Target, an IS630 family transposase from Myxococcaceae: MRLYAQKKSLLASERRLAKNRRARRRYLATAAQLKPARLHFIDETAATLTMTRRYGRARRGQRARGYVPLGRRQQVTMIGDLTLQGVGPVLTFEGATNSERFETYVREGLLPILKPHDVVVMDNLSPHHRPAVEQLIRSRKASLLFLPPYSPELNPIESCWLKVKTRMRAIGARTHVALREAMREALATVRPQDAATWFAYCGYPPQPP

Starting minibinder: MSDEEIMELFLDALPGVKNSEDAGRKLFKEFMKRYKDKSPEEKEKILKRLAPYLDESVEKVLLKLFKQ

Computed backbone of the complex, before any changes:
Amino acid sequence: MRLYAQKKSLLASERRLAKNRRARRRYLATAAQLKPARLHFIDETAATLTMTRRYGRARRGQRARGYVPLGRRQQVTMIGDLTLQGVGPVLTFEGATNSERFETYVREGLLPILKPHDVVVMDNLSPHHRPAVEQLIRSRKASLLFLPPYSPELNPIESCWLKVKTRMRAIGARTHVALREAMREALATVRPQDAATWFAYCGYPPQPP
Amino acid sequence: MSDEEIMELFLDALPGVKNSEDAGRKLFKEFMKRYKDKSPEEKEKILKRLAPYLDESVEKVLLKLFKQ
């Protein structure tokens, strides 16, 4: 009955482990000495199509609002970049991310805009932890820095995704074409001031003028 | 200098840092520990690769320590 509460307790326990606290301290101490204007926060998020329900075809002669599954729970993924200037390159595709798709994002989206001494920050999950990704980033004289485990509060792109996805839910796209248009519209609502606020909240305050 | 070495040097040196002066001194200590066998010319090249990542206050302290 309390399986959810038990899983929540286990996740909280993982965050309290000495190795994870050490990883957080090392990350925070390092990030505090870097230039916030050079940070690129990378992450993925996913959205699903809105279903339309109709009951009419389910039963003959019944006076009910029928539903027909219009589109399935298909996932469209965004991989994106957040800097103090706002949202950088975004790649979208149907289905879940994998190492190949993430590598494509890095090579095709991120590399063209990376500058020497930029720092690319991402979680250390399997699709991200690949030698090819590190090599691509270093080819631009930039560096890779992994977030500590279980630390989404340290990634300002999480707030960006919250804003974007809230707008997309309000639009309520029902086709993949409409969903991608909704994503583009929602991404356009992100302003540099939003990025500055999110950076500061996560511990990367912009340098005052 | 190896591809990962810059961020690993920062990750190893900076825990417990109290301010920019402390950060610069800790980075200098770790740099000299890792590169003690390098020529002065090689040390200068490595310093030029890593210092631009740092906040200006920390970079100034580190560069001053290398000129002593």

All structures and binding effects here are computed predictions that only experiments could confirm.

## Leu54 to His

Problem: Binder Leu54, in a loop, only grazes target Gln33 and Lys35. Is the His mutant at least as good as the starting sequence?

Solution: No, it is predicted to fall far short. It has no reliable modelled placement, and leucine's slight contacts do not explain the loss.

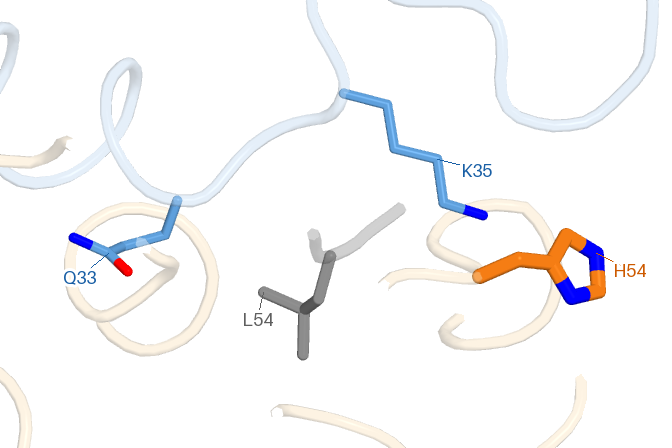
Leu54 to His overlaid on the parent pose, with the old side chain gray, the new one orange and target Gln33 and Lys35 blue. Only one of the repeated predictions is pictured each time, with dashes for its possible hydrogen bonds; the description keeps to bonds found in a majority of the models.

## Tyr53 to Phe and Asp55 to Lys

Problem: Binder Tyr53, in helix 3, rests against target His117, Val119 and Ser143, hydrogen bonding to Ser143 and the Lys35 and Lys141 backbones. Binder loop residue Asp55 shares a backbone hydrogen bond with target Gln33. Do these edits weaken binding?

Solution: No, predicted binding is stronger, and this mutant becomes the parent sequence. Phe53 loses the bonds to target Lys141 and Ser143 but adds contact with Ala142. Lys55 keeps the backbone bond, lies against target Gln33 and bonds to the Ala32 backbone. Neither edit can be credited alone from this pair.

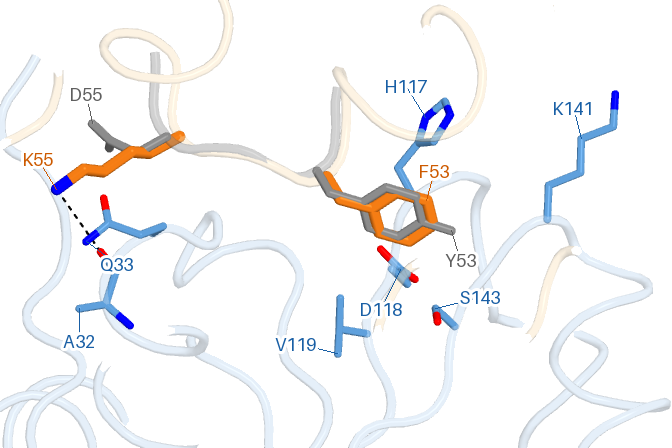
Tyr53 to Phe and Asp55 to Lys, with target Ala32, Gln33, His117 and Ser143.

## Asp3 to Glu

Problem: Binder Asp3, in helix 1, leans on target Arg138. What effect does Glu have?

Solution: A very unfavourable one: predicted binding suffers badly, and no dependable complex emerges. The charge is unchanged, so the extra length may be responsible.

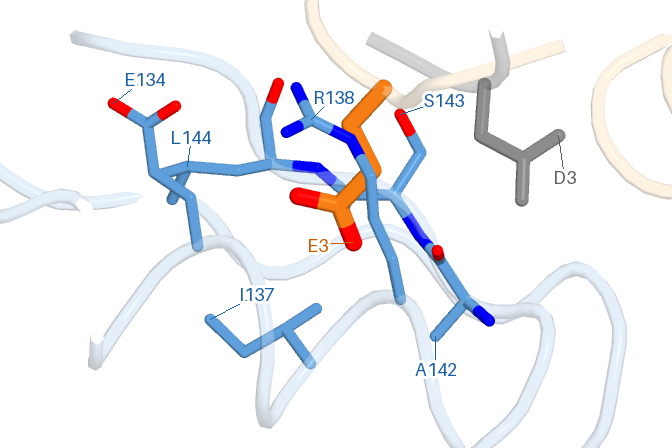
Asp3 to Glu on the parent pose, with target Glu134 and Arg138.

## Pro52 to Gly

Problem: Binder Pro52, in helix 3, touches target His117 and makes a backbone hydrogen bond to Lys35. Is Gly an upgrade?

Solution: No, it is a large predicted downgrade, with the binder's position left uncertain. Glycine removes the ring and probably loosens a backbone that proline held in place.

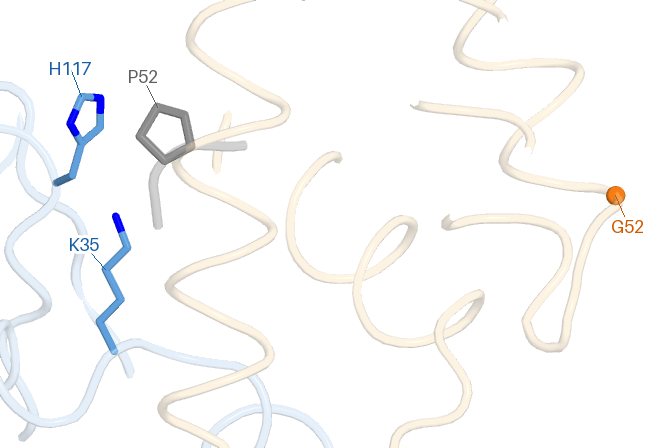
Pro52 to Gly on the parent pose, with target Lys35 and His117.

## Leu11 to Gln

Problem: Binder Leu11, in helix 1, contacts target Arg26, Thr30 and Leu145, with a backbone hydrogen bond to Arg26. How does the Gln mutant compare with the parent sequence?

Solution: It is predicted to bind more tightly and is carried forward. Gln11 keeps the same neighbours, with its backbone bond now to target Thr30, and binder Pro15 gains contact with target Ala29. A slender polar side chain may suit this partly polar patch better than leucine.

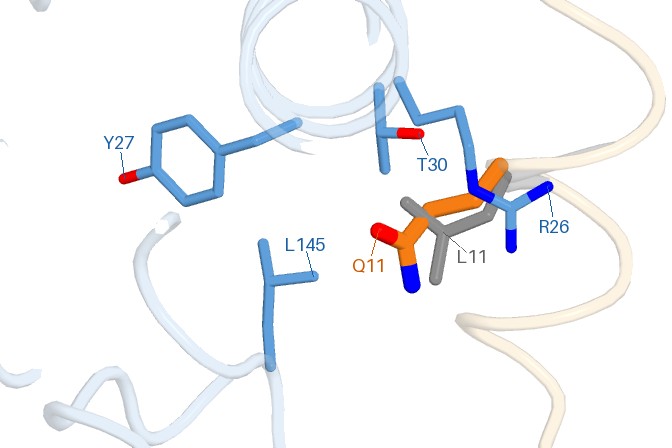
Leu11 to Gln, with target Arg26, Thr30 and Leu145.

## Met7 to Phe and Phe53 to Asn

Problem: Binder Met7, in helix 1, touches target Ser143 and Leu145, while binder Phe53 covers target His117, Val119, Ala142 and Ser143. Does this double mutant at least match the parent sequence?

Solution: No, it is predicted to miss by a wide margin and finds no convincing fit. Phe7 may crowd its site, or Asn53 may cover too little surface, but their effects cannot be separated.

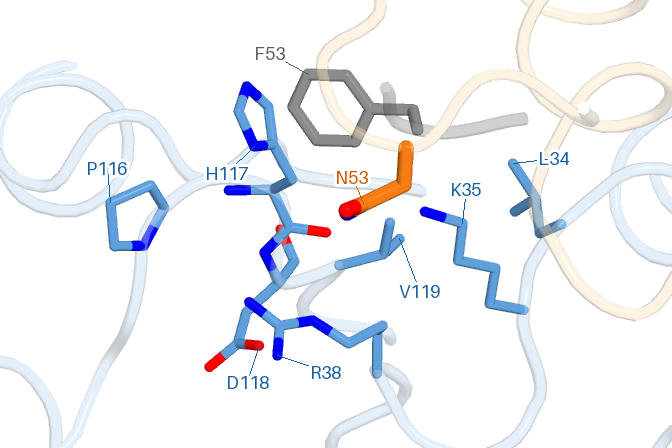
Phe53 to Asn on the parent pose, with target Lys35, His117 and Val119.

## Val17 to Gln

Problem: Binder Val17, in a loop, just brushes target Gln33. Does Gln make a weaker binder?

Solution: Yes, a much weaker one in the prediction, without a trustworthy bound structure. So light a contact cannot explain this; valine may instead support the binder's own fold.

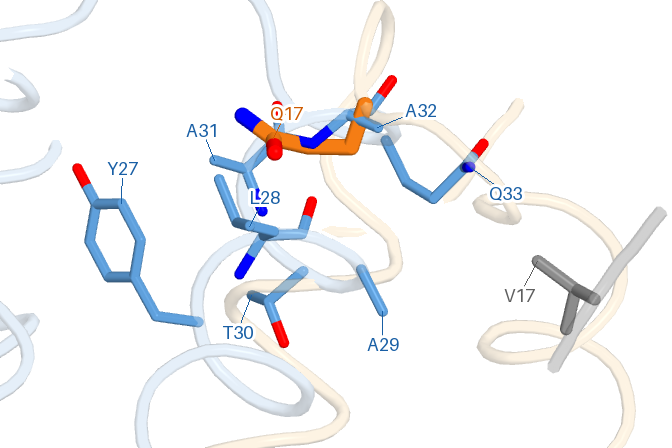
Val17 to Gln on the parent pose, with target Ala29, Thr30 and Gln33.

## Phe10 to Gln

Problem: Binder Phe10, in helix 1, sits against target Thr30 and Leu34. How does Gln affect binding?

Solution: Predicted binding suffers greatly, and the binder cannot be placed with confidence. A polar amide is probably a poor substitute for a broad hydrophobic ring beside the target's leucine.

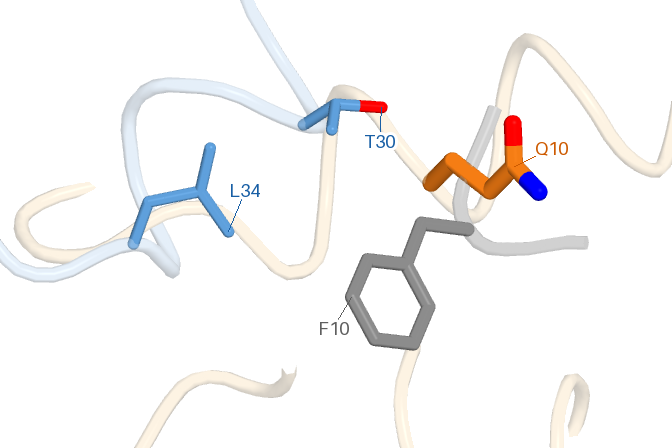
Phe10 to Gln on the parent pose, with target Thr30 and Leu34.

## Glu8 to Arg and Lys55 to Gln

Problem: Binder Glu8, in helix 1, forms a salt bridge with target Arg26, and binder Lys55 bonds to the backbone of target Ala32 and Gln33. Is this pair of edits an upgrade?

Solution: No, it is a steep predicted downgrade with no clear binding arrangement. Arg8 would put like charges together, and the shorter Gln55 might not reach target Ala32. Either or both could be responsible.

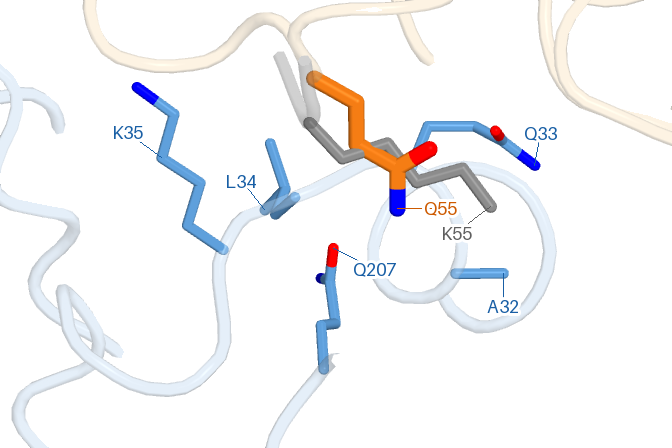
Lys55 to Gln on the parent pose, with target Ala32 and Gln33.

## Phe53 to Trp

Problem: Binder Phe53 lies against target His117, Val119, Ala142 and Ser143. How does the Trp mutant bind relative to the parent sequence?

Solution: It is expected to bind far more weakly, and its placement is unreliable. The double ring may be too bulky for this site.

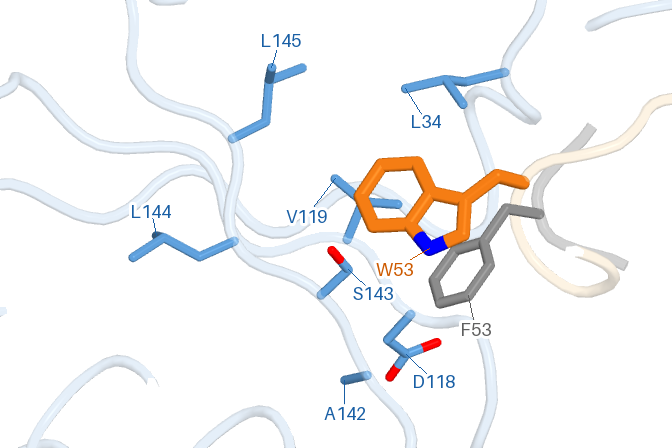
Phe53 to Trp on the parent pose, with target Val119, Ala142 and Ser143.

## Ile6 to Gln

Problem: Binder Ile6, in helix 1, has no lasting contact with the target. Does the Gln mutant clear the bar set by the parent sequence?

Solution: No, it falls far below in predicted binding and yields no credible complex. Interface contacts offer no explanation, though isoleucine may help hold the binder's helices together.

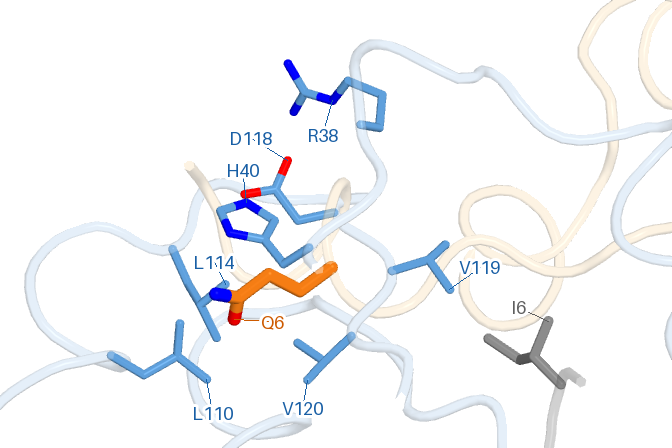
Ile6 to Gln on the parent pose, with target Arg38, Asp118 and Val119.

## Gln11 to Tyr

Problem: Binder Gln11 meets target Arg26, Thr30 and Leu145, with a backbone bond to Thr30. Does Tyr weaken binding?

Solution: Yes, modelled binding is much weaker. Tyr11 keeps those neighbours and adds target Tyr27, but the bond disappears, and binder Met7 loses contact with target Ser143 and Leu145. The ring may prop helix 1 away from the surface.

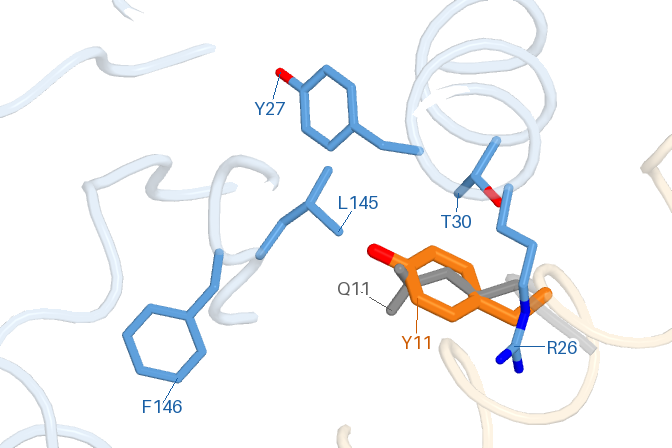
Gln11 to Tyr, with target Arg26, Tyr27, Thr30 and Leu145.

## Glu5 to Trp and Lys55 to Phe

Problem: Binder Glu5, in helix 1, makes no consistent target contact, while binder Lys55 engages target Ala32 and Gln33. What is the effect of these two edits?

Solution: It is unfavourable: predicted binding declines. Trp5 finds no steady partner. Phe55 spreads over target Gln33, Leu34, Lys35, Pro36, Gln207 and Pro208 but lacks the Ala32 bond, and binder Glu8 loses its salt bridge. The polar losses may outweigh the added packing, though neither edit is tested alone.

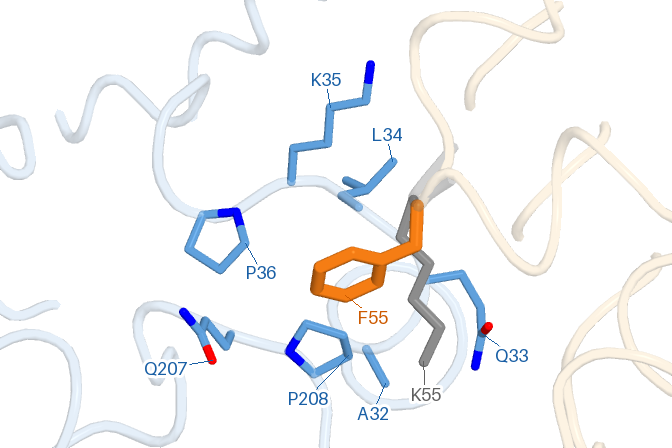
Lys55 to Phe, with target Gln33, Lys35, Pro36, Gln207 and Pro208.

## Lys55 to Pro

Problem: Binder Lys55 bonds to target Ala32 and pairs backbone to backbone with Gln33. Is Pro an upgrade?

Solution: No, it is a severe computed downgrade, with no well-defined bound position. Proline has neither a backbone NH nor a side-chain donor, so it probably forfeits both bonds.

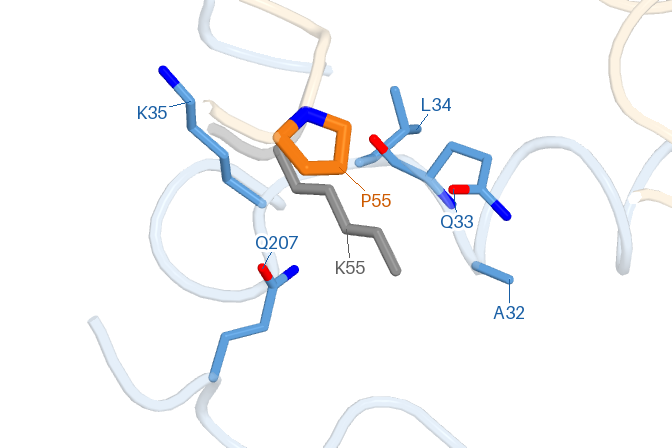
Lys55 to Pro on the parent pose, with target Ala32 and Gln33.

## Glu8 to Val

Problem: Binder Glu8 pairs its charge with target Arg26. How does the Val mutant compare with the parent sequence?

Solution: It is predicted to bind far more weakly. Val8 makes no stable target contact, the binder shifts, and its Met7 leaves target Leu145. The salt bridge may help position helix 1.

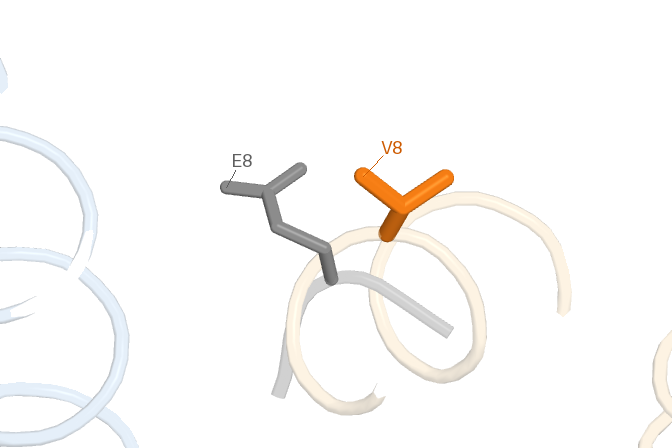
Glu8 to Val, with the old binder laid onto the new pose.

## Met7 to Ile

Problem: Binder Met7 reaches Ser143 and Leu145 on a target strand. Is the Ile mutant at least as good as the parent sequence?

Solution: No, its predicted binding falls far short. Ile7 retains only target Ser143. Binder Glu8 loses its salt bridge, and Gln11 loses contact with target Arg26 and its bond to Thr30. A shorter, branched side chain seems to seat the helix less well than flexible methionine.

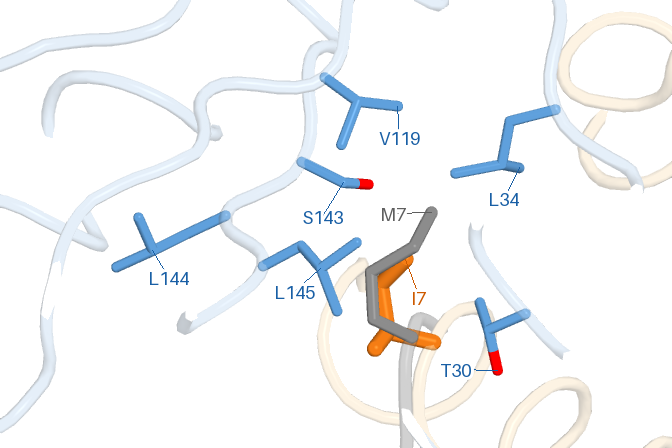
Met7 to Ile, with target Val119, Ser143 and Leu145.

## Phe53 to Arg

Problem: The ring of binder Phe53 touches target His117, Val119, Ala142 and Ser143. Does Arg make a weaker binder?

Solution: Yes, it is predicted to be weaker. Yet Arg53 contacts target His117 and Val119 and hydrogen bonds to His117, Ser143 and the Lys35 and Lys141 backbones, while binder Asp3, Ala23 and Arg49 also gain contacts. These gains do not explain the decline; losing the ring or partly burying a charge may cost more than they return.

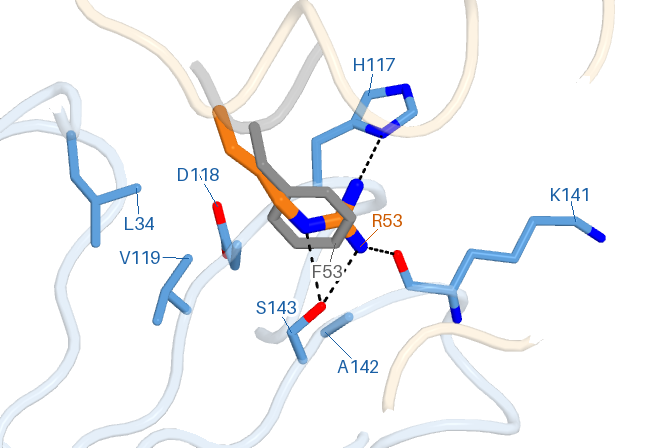
Phe53 to Arg, with target His117, Val119, Lys141 and Ser143.

## Phe53 to Tyr

Problem: Binder Phe53 occupies the patch formed by target His117, Val119, Ala142 and Ser143. Is a return to Tyr an upgrade?

Solution: Yes, it is a predicted upgrade, and the edit is kept. Tyr53 rests on target His117, Val119 and Ser143 and bonds to Ser143 and the Lys141 backbone. Binder Arg49 gains a backbone bond to target His117, although binder Met7 loses target Leu145. Tyrosine appears to combine a well-sized ring with a useful hydroxyl. This suggests that Lys55 drove the earlier paired gain, though position 11 has since changed.

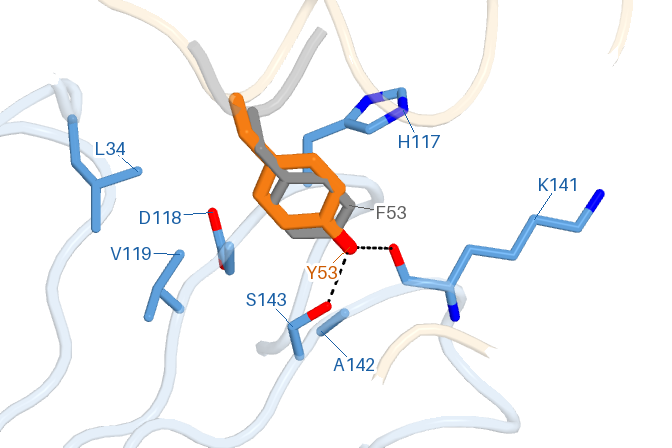
Phe53 to Tyr, with target His117, Val119, Lys141 and Ser143.

## What this target wants

The best design overall carries Leu11 to Gln and Asp55 to Lys and is predicted to bind far better than the start: MSDEEIMELFQDALPGVKNSEDAGRKLFKEFMKRYKDKSPEEKEKILKRLAPYLKESVEKVLLKLFKQ

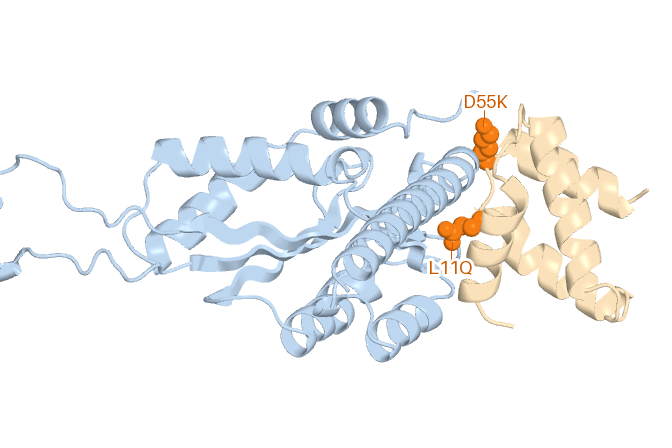
The final complex, with the target pale blue, the binder pale orange and side chains that differ from the start as orange spheres.

On binder helix 1, the predictions favor a short Asp3 beside target Arg138, a flexible Met7 against target Ser143 and an aromatic Phe10 on target Thr30 and Leu34. They also favor a slim, polar Gln11 and an acidic Glu8, which joins binder Asp12 in pairing with target Arg26.

Around binder helix 3, they favor a rigid Pro52, the ring and hydroxyl of Tyr53, and Lys55 in the following loop, bonded through its backbone to target Gln33.

The edits to avoid, by these predictions, add bulk at binder positions 11 or 53, remove the acid at 8, or put proline at 55. Polar replacements for binder Ile6, Val17 and Leu54 also fare badly, even though those residues make little or no contact with the target.